Nanobody substitutions against an ABM domain-containing protein

The target, an ABM domain-containing protein from Hymenochaetales: MASTPDAFSNKVILVAQVSAKPGKGDDLQRYLTAIHKFSNSDGEPGCLTFRTSRSGDKFVVFEEYADKAAVAKHFEGEQFKAFVAAAPEIAEGGPTLAYYEEFTSA

The starting binder, a nanobody of 112 residues: EVQLVESGGGLVQAGGSLRLSCVASGISIRIYMMAWYRQPPGNERDWVATIFNKIPVSADSVKGRFTVSRDNAKNTLYLQMNSLEPEDTATYYCWDWRHNIWGQGTLVTVSS

Folding the sequences together gives this model.
């Protein structure tokens, strides 16, 4: 996996993982839900997939962006910034981000 | 063992500039998300700016005035603060997202 999409020339797959602090799972889910709602809206057309999942206090988000510029724009989103602002109080560290290039049959 | 050490704070007149540094040891910051937060006297800690890889993002209250950057060769995170206002007075902290580690902070005082 890559730690940045800098070498990618096409679509970017991003797998994000984050854990909530004890007792903060629902808070973390609320922030991720706000991001999910915005990223699947007309406000972020470069986000092609944004799928959130949870197991206990652990969260995985599967994300798909049209290109690396779309990834950069995602990080400027107001809902994402709200999560960043809250992260020290609700998350057990920050998210880990792993970048993949999509491969297809054609 | 991971340590973060902030420096560059001090007393500055309104309208002035400062550059804060956060030197990391025990880790390479090149692949981590690093952030600046501040705690004004008697108030809660507020987010200031975060760098995601090469992409800086900042709180609306400092957008256009503060810029976060990273020098991977020096393992150092920077915060360039321009057009400082008395409301920017705070202790500024850097934060390592992966290890959930804070520095000890550096005080910035902006006089009117």
């Amino acid at each position: 996996m890559a730690s940045t999409p800098d070498a990618f020339s096409n679509k970017v797959i991003l797998v994000a993982q984050v854990s909530a602090k004890p007792g903060k799972g629902d808070d973390l889910q609320r922030y991720l839900t706000a991001i999910h709602k915005f990223s699947n809206s007309d406000g972020e057309p470069g986000c092609l997939t944004f799928r959130t999942s949870r197991s206990g206090d652990k969260f995985v988000v599967f994300e798909e962006y049209a290109d690396k510029a779309a990834v950069a724009k995602h990080f400027e989103g107001e809902q994402f910034k709200a999560f960043v602002a809250a992260a020290p109080e609700i998350a057990e560290g920050g998210p880990t981000l792993a970048y993949y290039e999509e491969f297809t049959s054609a | 063992e991971v340590q973060l050490v902030e420096s560059g704070g001090g007393l500055v007149q309104a309208g002035g500039s400062l550059r804060l540094s956060c030197v990391a040891s025990g880790i390479s910051i090149r692949i981590y998300m690093m952030a600046w937060y501040r705690q004004p006297p008697g108030n809660e800690r507020d987010w200031v700016a975060t760098i995601f890889n090469k992409i800086p993002v900042s709180a609306d209250s400092v957008k256009g005035r503060f810029t976060v950057s990273r020098d991977n060769a020096k393992n150092t995170l920077y915060l360039q603060m321009n057009s400082l206002e008395p409301e920017d007075t705070a202790t500024y902290y850097c934060w390592d997202w992966r290890h959930n580690i804070w520095g000890q902070g550096t005080l910035v005082t902006v006089s009117s």

The site combined a helical stretch of the target, from F75 to P88, with strand residues such as L97 and loop residues such as G94 and P95. Binder residues F52, I55 and V57 in CDR2 gathered around target F75, while W95 and W97 in CDR3 covered A87, P88, F83 and P95. The binder's framework also took part, with Y37, W47 and W102 lying against the helical surface. Numbering is sequential along each chain and follows no antibody scheme.

None of these binders was made or assayed, so every structure and effect on binding is a prediction. Each mutant was compared with the parent, meaning the best design up to that point. Substitutions always refer to the binder.

The first mutant was R98K in CDR3, where the arginine only grazed target G93, G94 and T96. It ranked level with the parent and was not kept. The lysine found no lasting contact. Both side chains are long and positive, and the arginine probably had little to lose at this edge of the interface.

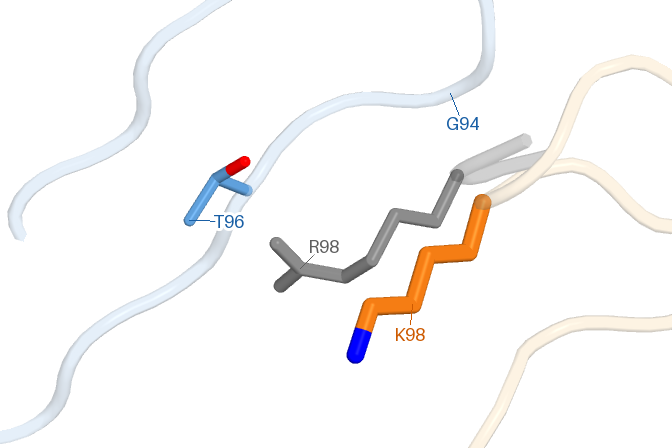
R98K near target G94 and T96, with the old side chain in gray, the new one in orange and target residues in blue. Each close-up shows one of several predicted models, with close polar atoms joined by dashes; the discussion ignores those that don't recur across predictions.

N53D/N100D turned two amides into acids. N53 in CDR2 had rested on target T4, and N100 in CDR3 had only brushed target K21. The mutant came out ahead in the prediction and became the parent. D53 stayed on T4, while D100 formed a salt bridge with K21 and packed against G93. The new charge pair was a plausible source of the gain, although neither substitution was tried alone.

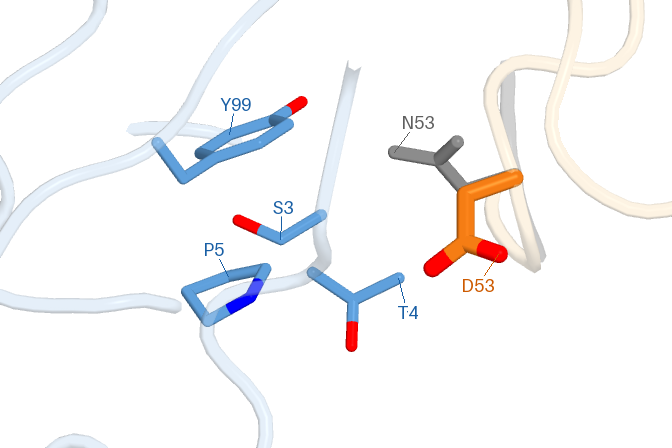
N53D with target S3, T4, P5 and Y99.

In I31R/W97I, the CDR1 isoleucine had no regular partner, whereas the tryptophan lay across target F83, V84, A87, G94 and P95 and made a backbone hydrogen bond with G94. This mutant ranked far lower and was dropped. No reliable binding arrangement emerged. Isoleucine cannot cover the area of an indole ring, making W97I the likelier cause, but the arginine may have contributed.

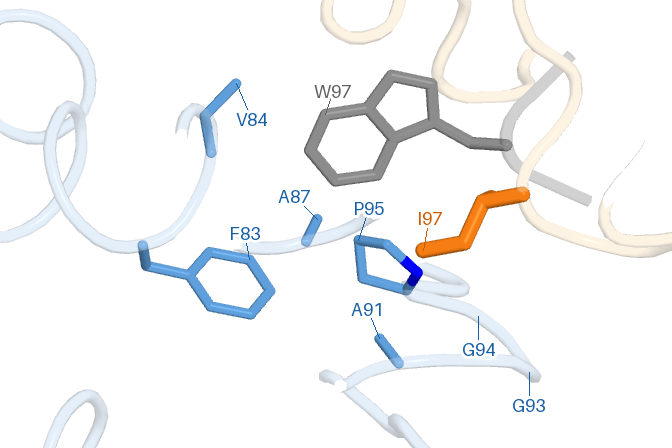
W97I with target F83, V84, A87, A91 and G93 to P95.

Y32H replaced a CDR1 tyrosine that made only glancing contact with target A2. The ranking hardly moved, and the parent stayed. The histidine had no stable contact with the target, and the salt bridge between binder K54 and target D6 disappeared. Neither that bridge nor the touch on A2 seemed to be worth much.

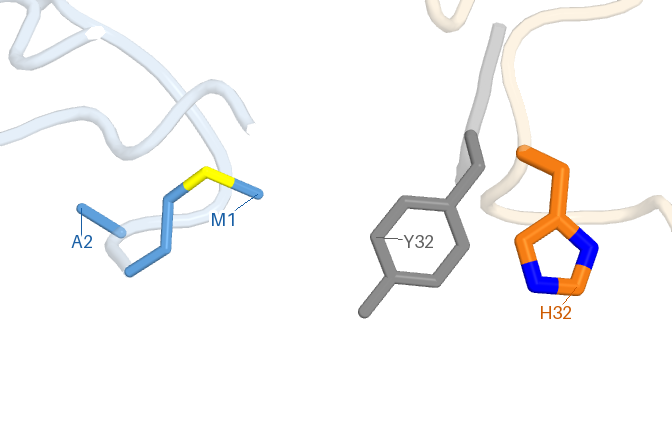
Y32H beside target M1 and A2.

K54Y, in CDR2, directly removed the lysine that paired with target D6. The mutant came out even with the parent and was set aside. The tyrosine lay against target T4 and P5 instead. Ring packing may have made up for the charge pair, or contacts with this end of the target may simply have mattered little.

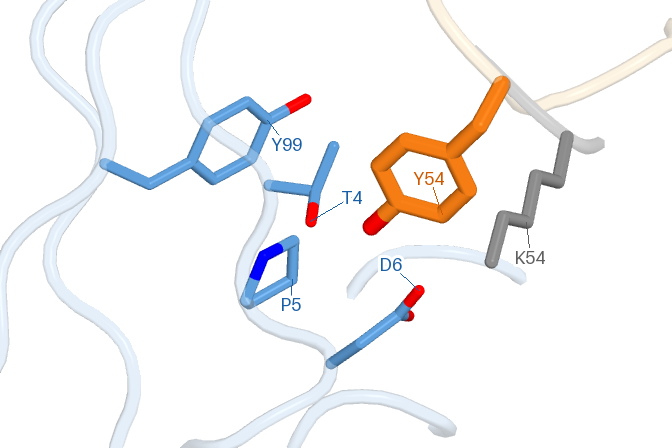
K54Y with target T4, P5, D6 and Y99.

F52L changed a CDR2 phenylalanine that sat against target F75 and F80. The prediction did not separate mutant from parent, so phenylalanine remained. Leucine reached the same two rings, which suggested that a sizeable nonpolar side chain could serve here without being aromatic.

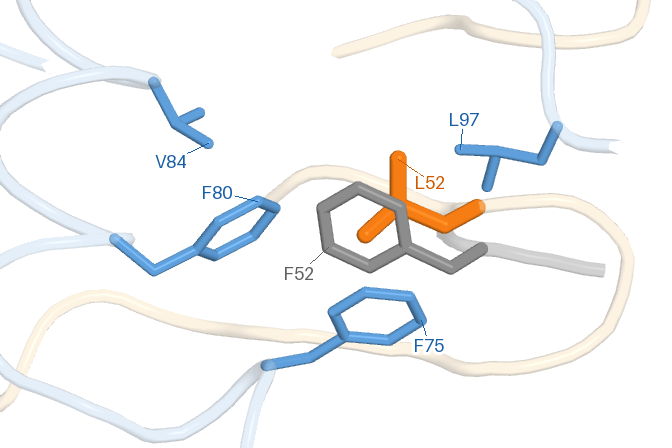
F52L among target F75, F80, V84 and L97.

F52D put an acid in place of the same contact with target F75 and F80. It ranked lower and was discarded. The aspartate left both rings, touched target L97 and hydrogen-bonded to Y99. That bond apparently did not repay the lost hydrophobic packing and the cost of drawing a charge out of water.

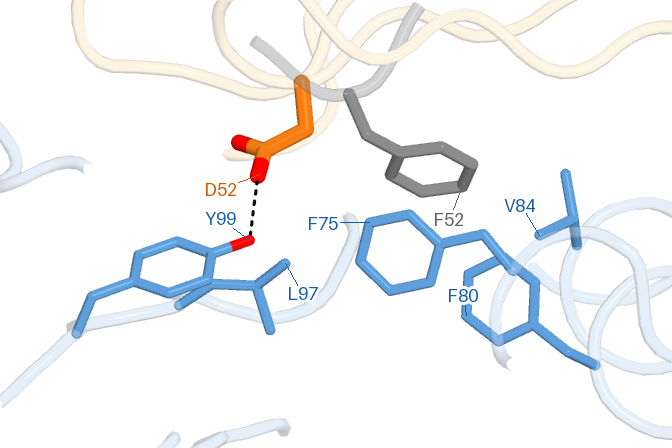
F52D with target F75, F80, V84, L97 and Y99.

D100K reversed the charge on the residue that paired with target K21 and packed on G93. The mutant came out behind, leaving the parent unchanged. The lysine only skimmed target E92, and binder W95 lost its packing on A87 and P88. Swapping attraction to K21 for a like charge probably unsettled the neighboring part of CDR3 as well.

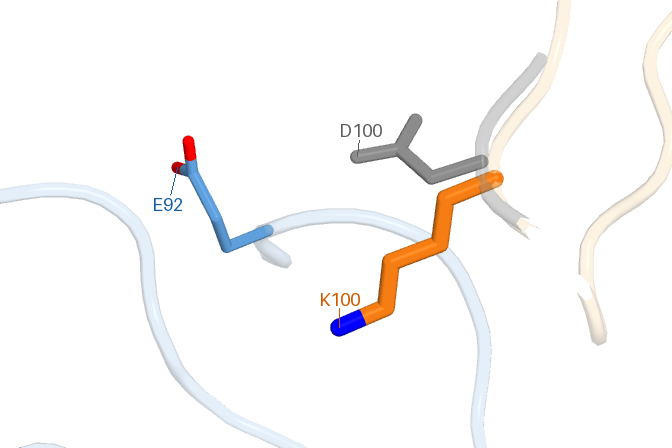
D100K near target E92, with the old binder laid onto the new pose.

V57R introduced a long, charged side chain in CDR2, where valine had fitted against target F75 and K81. It ranked far below the parent and was not taken forward. The complex could not be modelled with confidence, so there were no new contacts to interpret. Arginine may have been too large for the space, and its charge would have been close to that of K81.

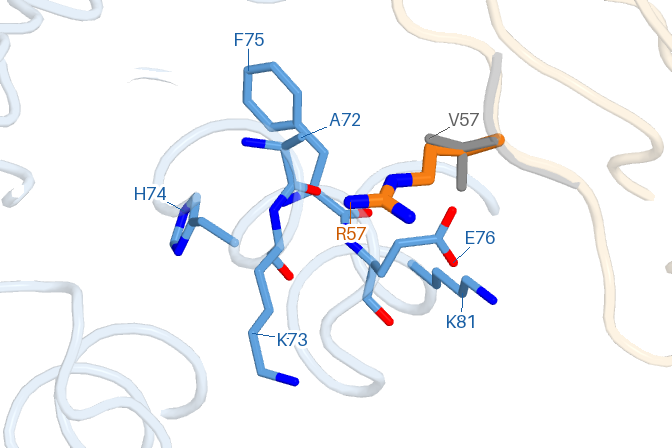
V57R with target A72 to E76 and K81, the mutant laid onto the parent's pose.

I31P placed proline at a CDR1 position with no persistent target contact. The mutant ranked about the same, and isoleucine was retained. Proline also stayed clear of the target. Elsewhere, binder D60 was no longer close to the like charge of target E78, with no evident benefit. The loop appeared to tolerate a more restricted backbone here.

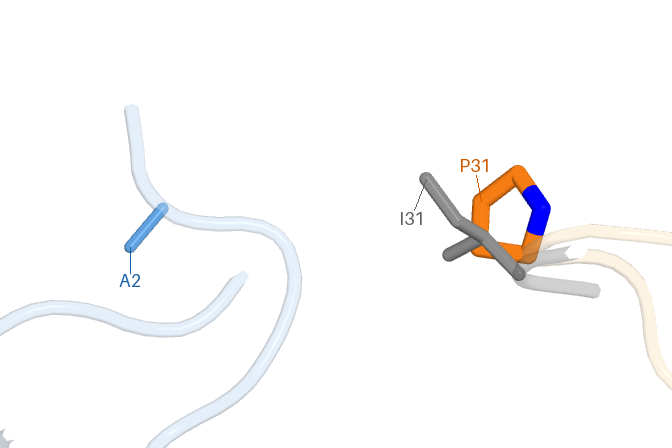
I31P near target A2.

V57I added a methylene group to the valine lying on target F75 and K81. This mutant ranked higher and became the new parent. Isoleucine kept those contacts and extended to F80 and V84. It probably filled spare room against the hydrophobic face of the helix while preserving valine's branched, uncharged character, which arginine had lacked.

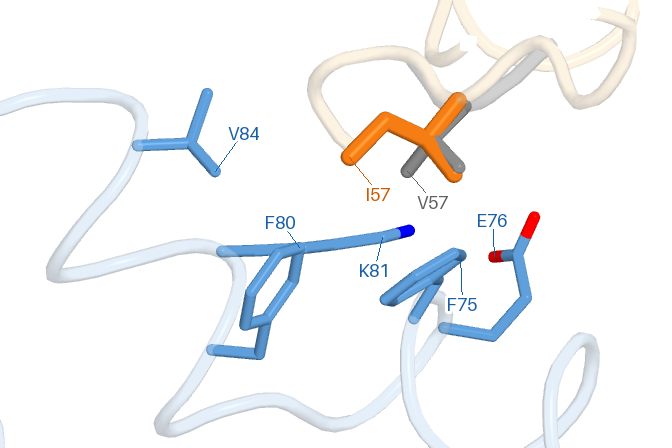
V57I with target F75, E76, F80, K81 and V84.

F52Y added a hydroxyl to the ring that, in this parent, packed against target F80 and V84. The mutant fell behind in the prediction and was dropped. Tyrosine lay against F75, L97 and Y99 instead, and hydrogen-bonded to Y99. As with aspartate, a polar group gained that bond while contact with F80 was lost. Together with the neutral result for leucine, this pointed to a preference for a wholly nonpolar side chain.

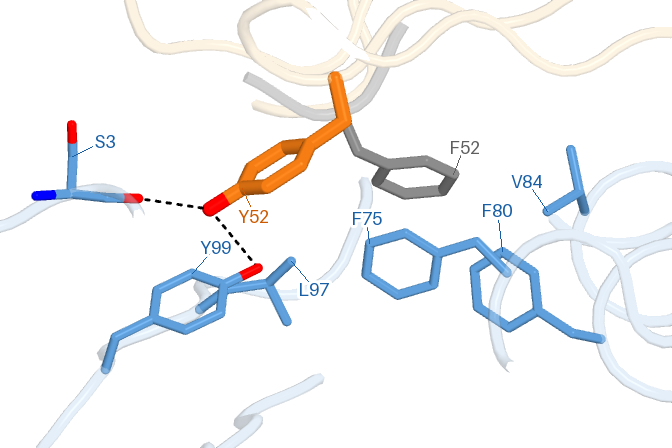
F52Y with target S3, F75, F80, V84, L97 and Y99.

D100E lengthened the acid that formed the salt bridge with target K21. There was no clear change in rank, and aspartate stayed. Glutamate preserved the bridge, packed on target G93 and hydrogen-bonded to its backbone. It also approached the like charge of E92, and binder W95 lost contact with A87. These gains and losses may have cancelled, with the negative charge mattering more than the length.

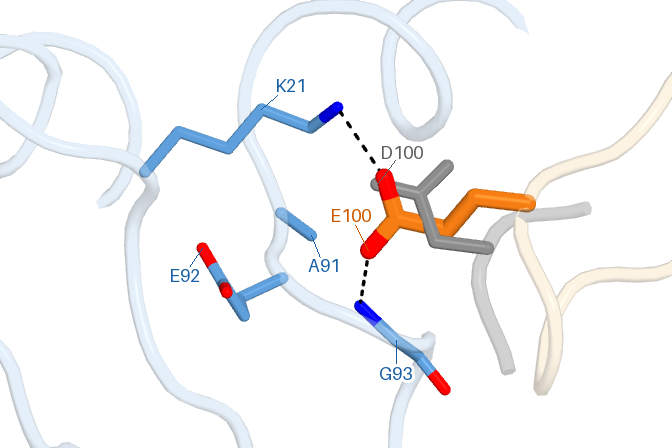
D100E with target K21, A91, E92 and G93.

K54N/W97R replaced both the lysine paired with target D6 and the tryptophan that covered V84, A87, G94 and P95 and bonded to G94 through its backbone. The mutant came out far behind and was discarded. It had no dependable docked structure. Since K54Y had given up the D6 bridge without penalty, suspicion fell mainly on putting arginine onto the tryptophan's largely nonpolar patch. The effect of W97R alone remained unknown.

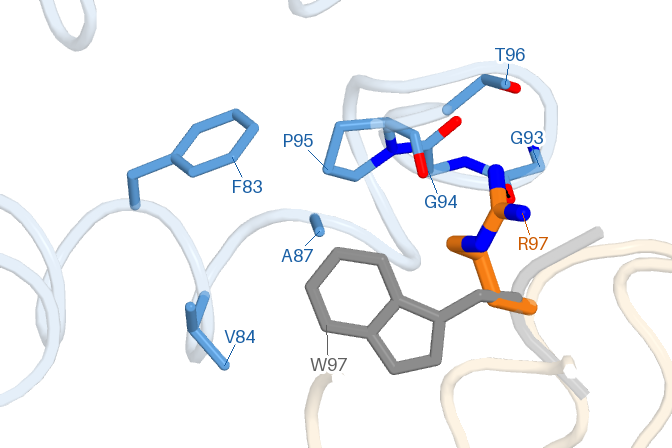
W97R with target F83, V84, A87 and G93 to T96.

Y32L changed the CDR1 tyrosine, which by then had no consistent contact with the target. The mutant ranked far higher and took over as parent. Leucine made no steady contact either, but other binder residues did: Y37 gained a hydrogen bond to the backbone of target A85, F52 packed on P95, and D53 packed on L97. The bridge from binder K54 to target D6 was lost.

Direct contacts at position 32 did not explain this result. Leucine may have changed how the binder's loops settled against the target. Histidine had brought no such gain in an earlier parent, so merely removing tyrosine was probably not enough.

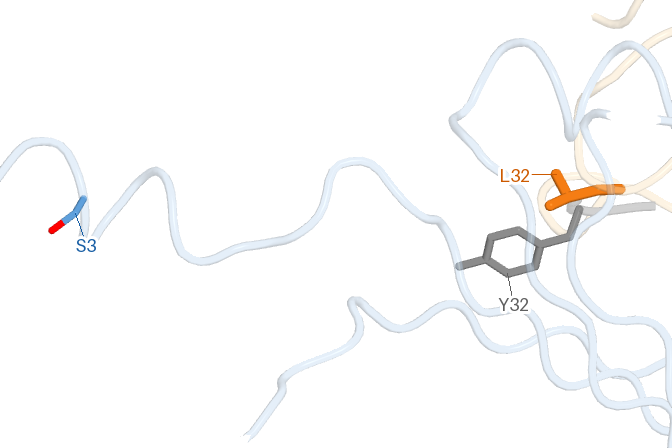
Y32L near target S3.

D100F exchanged the acid paired with target K21 for an aromatic ring. It ranked far lower, and the parent was kept. The prediction gave no trustworthy placement of the binder. Phenylalanine could not form the salt bridge, and its bulk probably fitted poorly against the target loop around G93.

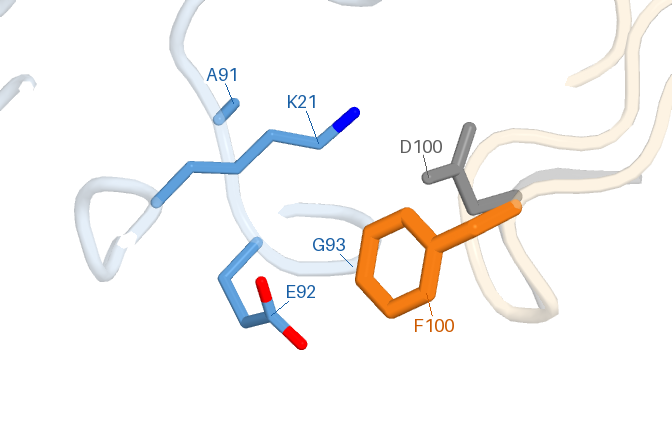
D100F with target K21, A91, E92 and G93, the mutant laid onto the parent's pose.

The best design overall carried Y32L/N53D/V57I/N100D. It ranked far higher than the starting nanobody, and its interface was predicted with confidence.

Its sequence: EVQLVESGGGLVQAGGSLRLSCVASGISIRILMMAWYRQPPGNERDWVATIFDKIPISADSVKGRFTVSRDNAKNTLYLQMNSLEPEDTATYYCWDWRHDIWGQGTLVTVSS

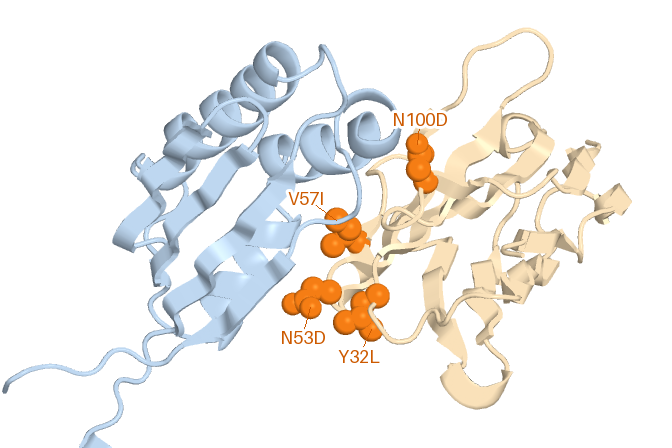
The final complex, with the target in pale blue, the binder in pale orange and side chains that differ from the start as orange spheres.

Against this target, the predictions favored a broad hydrophobic interface with charge pairs at its edges. Around target F75, F80 and V84, they favored isoleucine at binder position 57 and a nonpolar residue at 52, either phenylalanine or, in an earlier parent, leucine. Tryptophan at 97 covered target F83, A87, A91 and G93 to P95 and looked worth preserving, although it was only ever replaced alongside another residue. Target K21 was best met by aspartate or glutamate at 100. Leucine was favored at 32, apparently for an indirect effect.

Binder M33, Y37, W47, T50, I55, W95 and W102 supplied further packing in the final model. Binder S58 and D60 engaged target K81, and binder K63 paired with target E76, but none of these positions was varied. D53 hydrogen-bonded to target Y99, though its separate contribution was unknown. Positions 31, 54 and 98 tolerated the single substitutions tried, and the bridge to target D6 appeared dispensable. The changes to avoid, according to the predictions, were aspartate or tyrosine at 52, arginine at 57, lysine or phenylalanine at 100, and probably loss of the tryptophan at 97.